Mutations in a nanobody against a DUF192 domain-containing protein

The target was a DUF192 domain-containing protein from Solirubrobacterales, possibly a single domain of a longer chain.

Target sequence: MTRFCEPPARVLPGGLRVYTARTPRSRTLGLAWLPSMDPAAALHFPRCRSVHTFGMRFALDLVWLDAAGAVLRVDRDVPPRRLRSCRRARSVVEVAAGRAAAFVAAGL

Starting nanobody: QVQLVESGGGLVQAGGSLRLSCAASGSNLSDYGVGWYRQAPGKQRELVAAIDPGGGTYYADSVKGRFTLSRDNAKNTVYLQMNSLKPEDTAVYYCNVADDDDYWGQGTQVTVSS

Computed backbone of the complex, before any changes:
């Protein structure tokens, strides 16, 4: 995974790690062409209200955040070739499908 | 809520061109990714092209190199330029900011004759 900053911006309880995307603009393809995503990793796109999964090879959960970092909405099991938007969001976190609940519970 | 209206469809010969427009009202489209979708009779709606707020674009393999997205923020409009059209491009074309949205418009019919 070379498309996000190291080290992680946050480490959450349970060894969960949140990385900031290398490109701060809204992009859906931070994980494109990869066969899978580490279930303990999350990718945070700051200043992002829309994502598209064109070119993805696996499904994602999306966690939409407001300016204060509060969870506005969780989109679960978003397959490749989709467009999602959250009008009130300021950022979005991408995790492997099925992982949003764990990250939210850990204090994302 | 973003409200979107599609226009620019029509009947065209294979190899021809059309430009579709997606005009927004009620919201500023520059804050959103916009997708162009198409649905042929008896088929599911599919995303064929998308543009993000930063201007990044993606295209389905079936249209790559033939279709081009652009955004005119002053007119609150996204365009889909369709070149080298083929009969298999025949469909109703829709624009939207999310493919799970309940607020699909009527779309604009594109018919490509051989």
């Amino acid at each position: 995974m070379t498309r996000f900053c190291e080290p992680p911006a946050r480490v959450l309880p349970g060894g969960l790690r949140v990385y900031t995307a290398r490109t701060p603009r809204s992009r859906t393809l931070g994980l494109a062409w990869l066969p899978s995503m580490d279930p303990a990793a999350a990718l945070h796109f700051p200043r992002c209200r829309s994502v598209h999964t064109f070119g993805m090879r696996f499904a994602l959960d999306l966690v939409w955040l407001d300016a204060a970092g509060a969870v506005l909405r969780v989109d679960r099991d978003v397959p490749p070739r989709r467009l999602r938007s959250c009008r009130r969001a300021r950022s979005v976190v991408e995790v492997a499908a099925g992982r949003a609940a764990a990250f939210v519970a850990a204090g994302l | 809520q973003v409200q979107l209206v599609e226009s620019g469809g029509g009947l065209v010969q294979a190899g021809g061109s059309l430009r579709l427009s997606c005009a927004a009202s009620g919201s500023n489209l520059s804050d959103y990714g916009v997708g162009w979708y198409r649905q042929a009779p008896g088929k599911q709606r599919e995303l064929v092209a998308a543009i993000d707020p930063g201007g990044g674009t993606y295209y389905a393999d079936s249209v790559k190199g033939r279709f081009t997205l652009s955004r005119d923020n002053a007119k609150n409009t996204v365009y889909l330029q369709m070149n080298s059209l083929k009969p298999e491009d025949t469909a109703v074309y829709y624009c939207n900011v999310a493919d799970d949205d309940d607020y699909w418009g009527q779309g604009t019919q594109v018919t490509v004759s051989s």

The site comprised the target's strand segments Ser50 to His52 and Leu83 to Ser85, with Leu29 and Phe54 in nearby loops. Arg49, Arg81, Arg82, Arg84 and Arg87 made it rich in positive charge. Numbering is sequential along each chain, rather than by an antibody scheme. All structures and outcomes here were computed with a structural model and, though plausible, remain unverified by experiment.

Mutations are always the binder's. Each variant was built on and compared with the baseline, the best design up to that point.

The first variant combined A50G in CDR2 with A98I in CDR3. Ala50 had rested on the target's His52, while Ala98 only grazed Leu83, Arg84 and Ser85. Predicted binding was far weaker, and the model could not place the nanobody reliably. Lost packing or crowding by the branched isoleucine could each have been responsible.

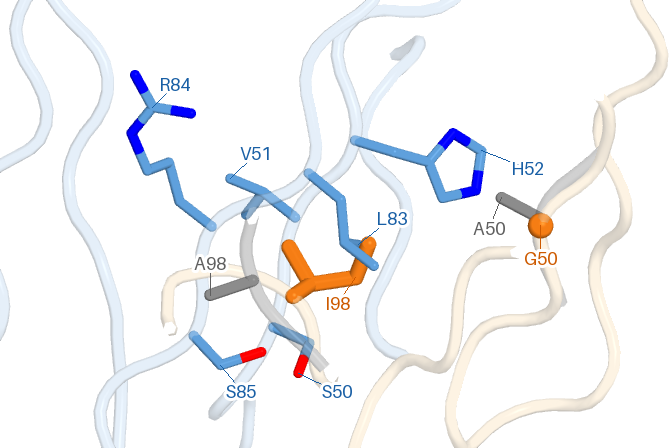
A98I and A50G laid onto the baseline pose near target Ser50 to His52 and Leu83 to Ser85, with old side chains gray, new ones orange and target residues blue. Only one of the repeated predictions is pictured each time, with dashes for its possible hydrogen bonds; the text counts only contacts that most of the models share.

Y32Q replaced a CDR1 tyrosine that lay against the target's Ser85 and Arg87. Predicted affinity was much lower, with no dependable pose. Glutamine can form hydrogen bonds, but probably could not replace the broad, rigid surface of the ring.

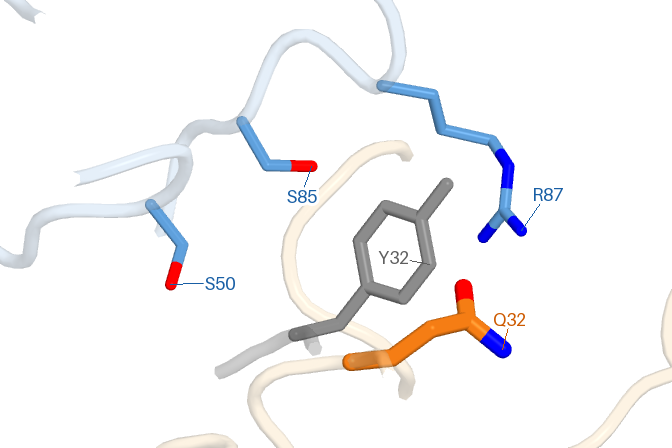
Y32Q with target Ser50, Ser85 and Arg87.

G54Q in CDR2 was paired with D100Y in CDR3. Gly54 had brushed the target's Arg25, and Asp100 formed a salt bridge with Arg84 while sitting near the like-charged Asp75. The modelled interaction got far weaker, and the binding mode became uncertain. Losing the salt bridge may have mattered, as may replacing a flexible loop glycine.

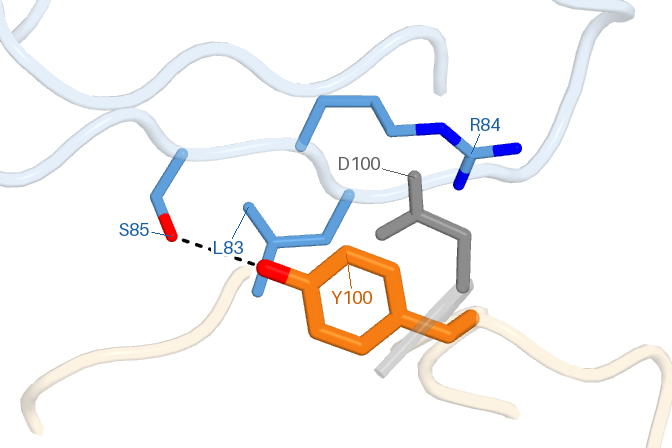
D100Y with target Leu83, Arg84 and Ser85.

D31A removed the CDR1 carboxylate that packed against the target's Arg49 and formed a salt bridge with it. This variant was greatly inferior by the score and had no trustworthy pose. As the mutation was made alone, it suggested that the charge pair helped anchor CDR1.

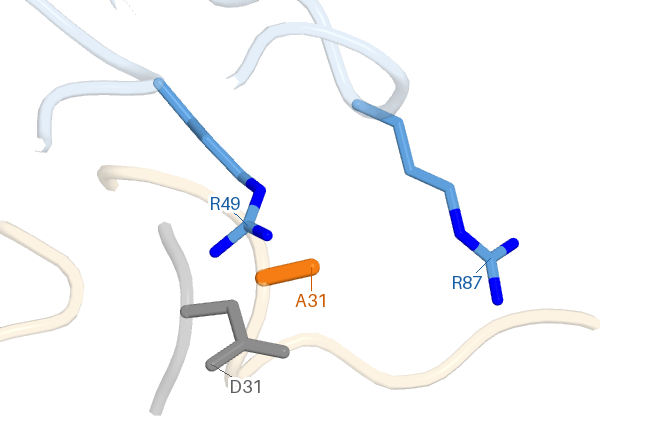
D31A with target Arg49 and Arg87.

G35I, at the end of CDR1, came with D99Y in CDR3. Gly35 had scarcely reached the target's Leu83. Asp99 touched Arg82 and Leu83, hydrogen-bonded to the Leu83 backbone and formed a salt bridge with Arg84. Predicted binding was much weaker, and no reliable complex emerged. Either the added bulk or the missing charge could account for that.

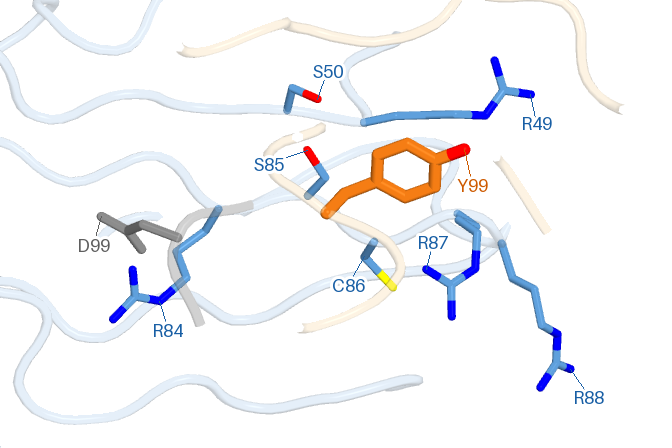
D99Y laid onto the baseline pose, with target Arg49, Ser50 and Arg84 to Arg88.

Another variant joined V97E to D100Y, both in CDR3. Val97 had hydrogen-bonded through its backbone to the target's Ser85, and Asp100 paired with Arg84. Predicted affinity was lower, and the pose was uncertain. A new acid at 97 apparently did not make up for the one removed at 100, though the separate effects were unknown.

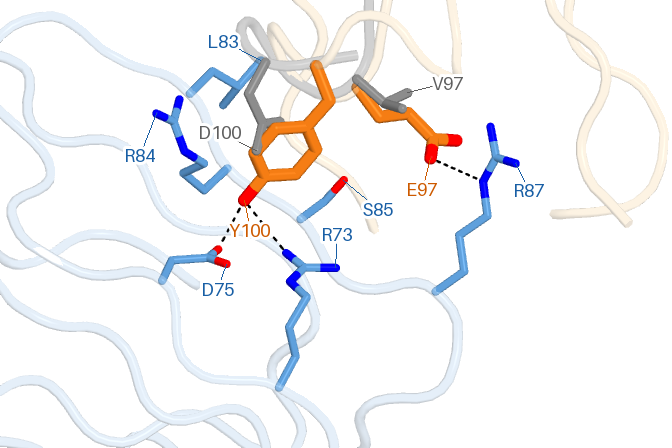
V97E and D100Y with target Arg73, Asp75, Leu83 to Ser85 and Arg87.

A98N put a small amide in place of the CDR3 alanine that had skimmed the target's Leu83 to Ser85. The modelled interaction got stronger, and this became the baseline. Asn98 packed on Arg84 and hydrogen-bonded to the backbone of Ser85, probably satisfying an exposed polar group on the strand. Elsewhere, the binder's Tyr32 traded contact with Arg87 for Ser50, its Leu47 left Arg82, and its Asp100 was no longer close to Asp75.

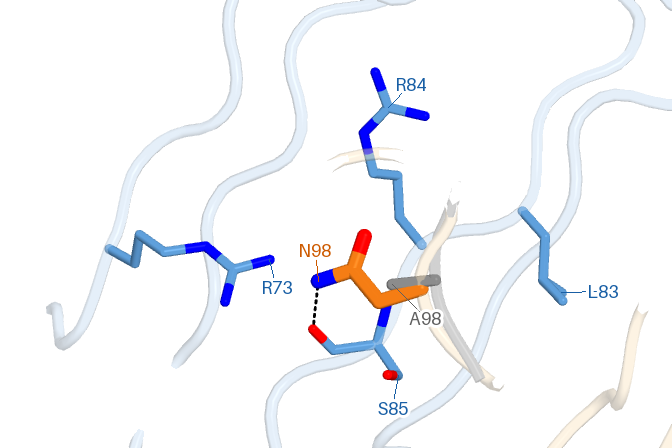
A98N with target Arg73, Leu83, Arg84 and Ser85.

G33E added an acidic side chain to a CDR1 residue whose backbone hydrogen-bonded to the target's Ser50. Predicted binding was far weaker, leaving no credible pose. Although the site was positive overall, glutamate may have been too long for this spot, or unable to pair its charge there.

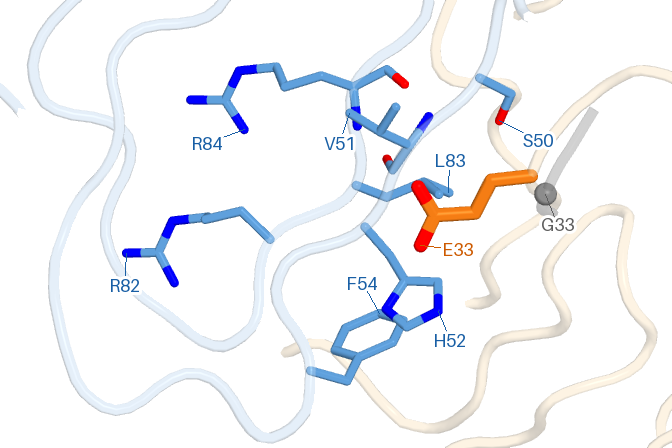
G33E laid onto the baseline pose, with target Ser50 to His52, Phe54 and Arg82 to Arg84.

G33A changed the same glycine, with its backbone bond to the target's Ser50, and P53V replaced a CDR2 proline that had no consistent target contact. The pair was superior by the score, and both were carried forward. Ala33 kept the backbone bond, and Val53 likewise made no lasting contact. The contacts did not explain the gain, and neither mutation could be credited alone.

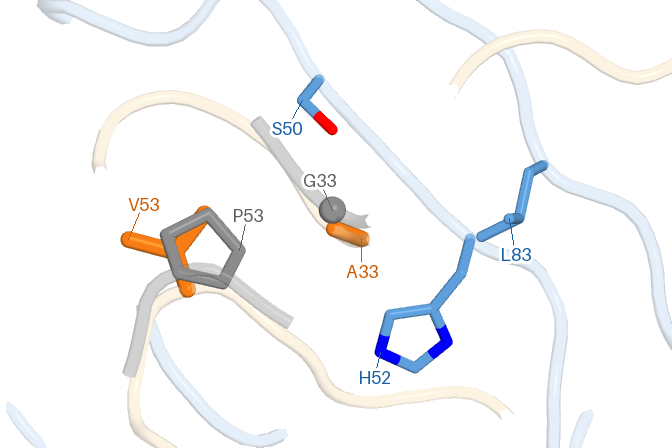
G33A and P53V with target Ser50, His52 and Leu83.

G35A added a methyl group to the glycine that had lightly touched the target's Leu83. Predicted affinity was lower. Ala35 packed on Phe54, and the binder gained contacts from Asp31 to the Arg49 backbone, Ala50 to His52 and Tyr58 to Gly55. However, its Tyr58 lost His52 and its Asn98 stopped packing on Arg84. Even a methyl seemed enough to nudge more useful contacts out of place.

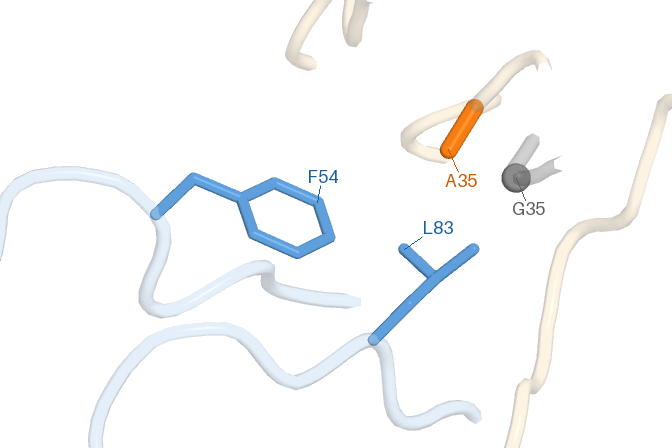
G35A with target Phe54 and Leu83.

D52L made a CDR2 residue hydrophobic where aspartate had only marginal contact with the target's Thr28 and His52. The modelled interaction got much weaker. Leu52 packed on His52, but the pose shifted. The binder's Asn98 exchanged its Arg84 packing and side-chain hydrogen bond for Leu83 packing and a backbone bond to Ser85. Its Asp99 left Arg82, while its Tyr32 regained Arg87. Accommodating leucine probably cost more in CDR3 than it gained locally.

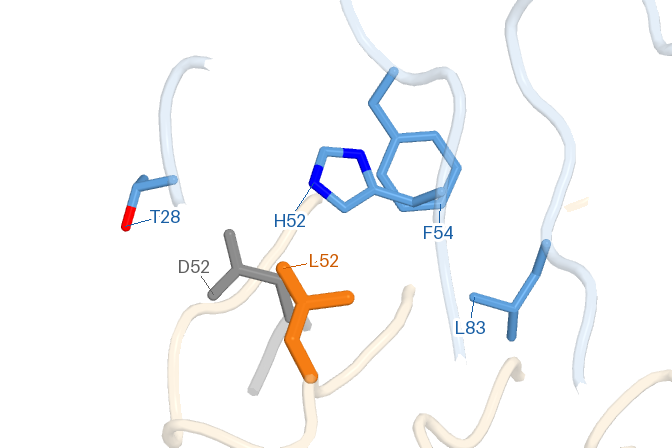
D52L with target Thr28, His52, Phe54 and Leu83.

N98S shortened the CDR3 side chain that lay on the target's Arg84 and bonded to the Ser85 backbone. Predicted affinity was essentially unchanged, and Asn98 was retained. In a shifted pose, Ser98 bonded to Ser85 through its own backbone. The binder's Tyr32 moved from Arg49 and Ser50 to pack and hydrogen-bond with Arg87, its Tyr37 reached Arg82, and its Asp31 stopped packing on Arg49. These gains and losses appeared to cancel.

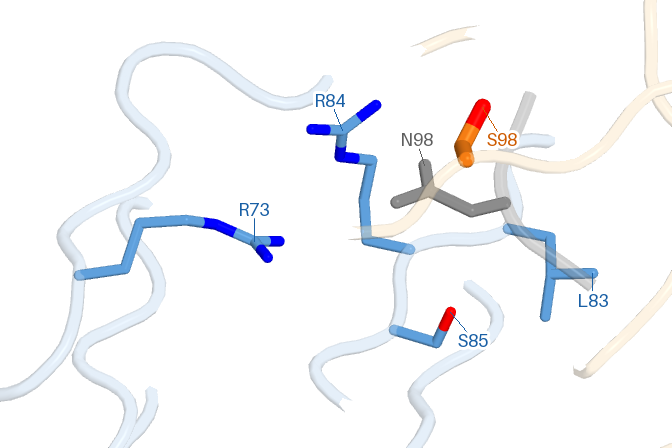
N98S with target Arg73, Leu83, Arg84 and Ser85.

A33N placed an amide on the CDR1 residue whose backbone bonded to the target's Ser50. Predicted binding was stronger, making this the new baseline. Asn33 preserved that bond and added a side-chain hydrogen bond to the same serine, while the binder's Val53 now packed on Ser26. Being shorter than glutamate and neutral, asparagine probably fitted this polar spot without burying a charge.

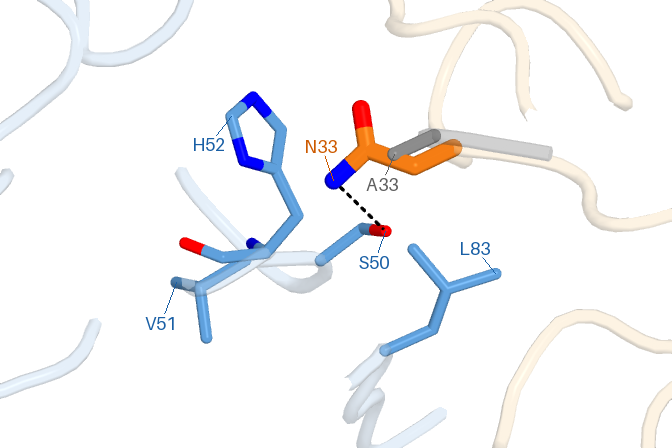
A33N with target Ser50, Val51, His52 and Leu83.

V97A trimmed the CDR3 valine whose backbone bonded to the target's Ser85. The variant was far inferior by the score, with no well-defined pose. Alanine could in principle make the same bond, so the valine side chain may have been holding the loop in shape.

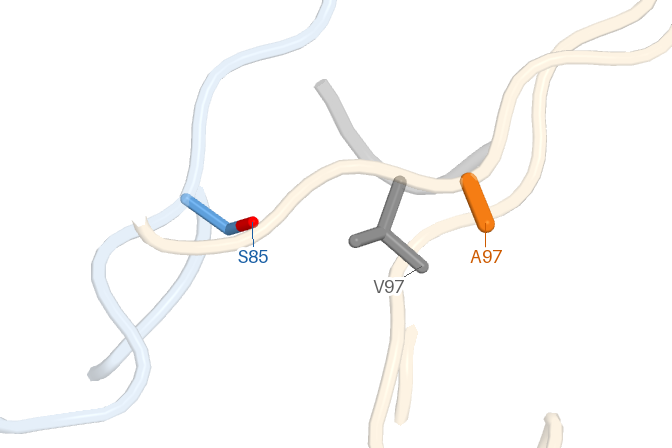
V97A with target Ser85.

S27R in CDR1 was combined with D99Q in CDR3. Ser27 had grazed the target's Arg87, whereas Asp99 engaged Arg82, Leu83 and Arg84 through packing, hydrogen bonds and a salt bridge. Predicted affinity was much lower. Arg27 lay against Arg87, bringing like charges together, and Gln99 kept only a faint contact with Leu83. The binder's Asn98 also lost its packing on Arg84. Both repulsion and the loss of the acidic anchor were plausible causes.

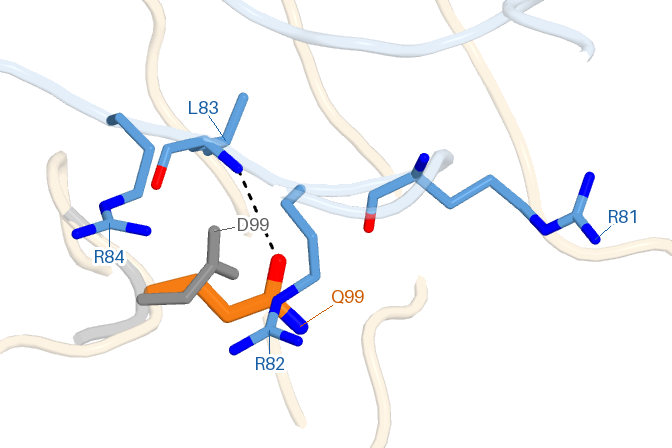
D99Q with target Arg81, Arg82, Leu83 and Arg84.

Y32N replaced the CDR1 tyrosine, which by then rested on the target's Arg49, Ser50 and Ser85. The modelled interaction got far weaker, and the nanobody could not be positioned with confidence. Together with Y32Q, this suggested that the position needed the ring's size and shape more than a polar tip.

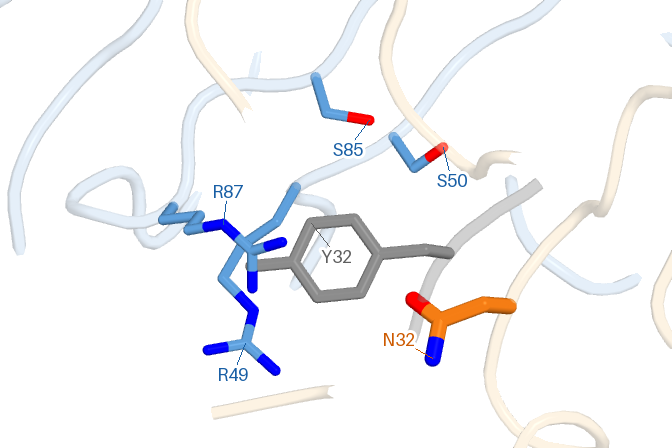
Y32N with target Arg49, Ser50, Ser85 and Arg87.

N96K and V97P changed adjacent CDR3 residues. Asn96 had just reached the target's Leu83, and Val97 made its backbone bond to Ser85. Predicted binding was weaker. Lys96 remained marginal, and Pro97, which has no backbone NH, lost the bond. The binder's Tyr37 gained Leu83, and its Asp100 paired with Arg84 but approached Asp75. Meanwhile, the Asp31 salt bridge, the Asn98 hydrogen bond and the Val53 packing disappeared. Proline may have disturbed the loop, but a contribution from lysine could not be excluded.

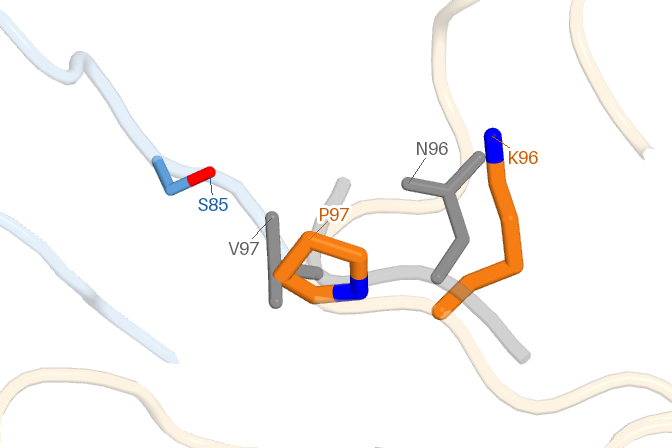
V97P and N96K with target Ser85.

The best design overall was the A33N variant, which differed from the start by G33N, P53V and A98N. Its predicted binding was far stronger than the starting nanobody's, and its interface was modelled with confidence.

Final nanobody: QVQLVESGGGLVQAGGSLRLSCAASGSNLSDYNVGWYRQAPGKQRELVAAIDVGGGTYYADSVKGRFTLSRDNAKNTVYLQMNSLKPEDTAVYYCNVNDDDDYWGQGTQVTVSS

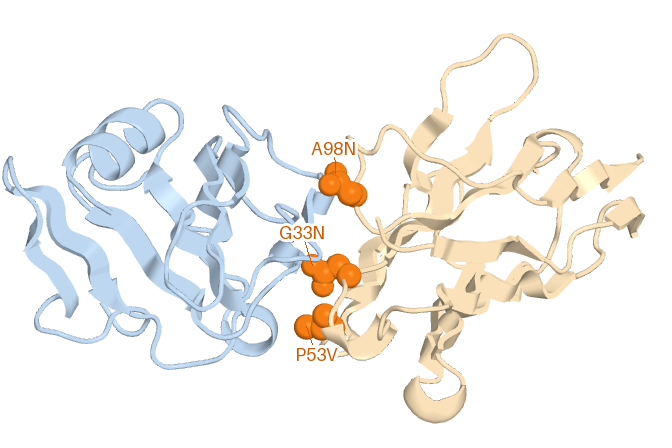
The final complex, with the target pale blue, the binder pale orange and side chains that differ from the start as orange spheres.

The predictions favored a binder that gripped the target's two strand segments with hydrogen bonds and met the flanking arginines with acids. In CDR1, that meant Asp31 against Arg49, the Tyr32 ring across Arg49, Ser50 and Ser85, and a short, neutral amide at 33 bonding to Ser50. In CDR3, it meant valine at 97 with its backbone bonded to Ser85, asparagine or serine at 98, and Asp99 engaging Arg82 to Arg84, with Asp100 also resting on Arg84. The case for those two CDR3 aspartates came only from their contacts and from paired mutations. The binder's Leu47, Ala50 and Tyr58 supplied nonpolar packing on Phe54, with Tyr58 also on His52 and Val53 on Ser26.

The predictions argued against removing the acid at 31, swapping the ring at 32 for an amide, shrinking Val97, enlarging Gly35, or placing glutamate at 33 or leucine at 52. Paired mutations also cast doubt on proline at 97 and on positive charge facing Arg87. The clearest predicted gains came from small, neutral side chains that added a hydrogen bond to the target's strands while leaving the main anchors in place.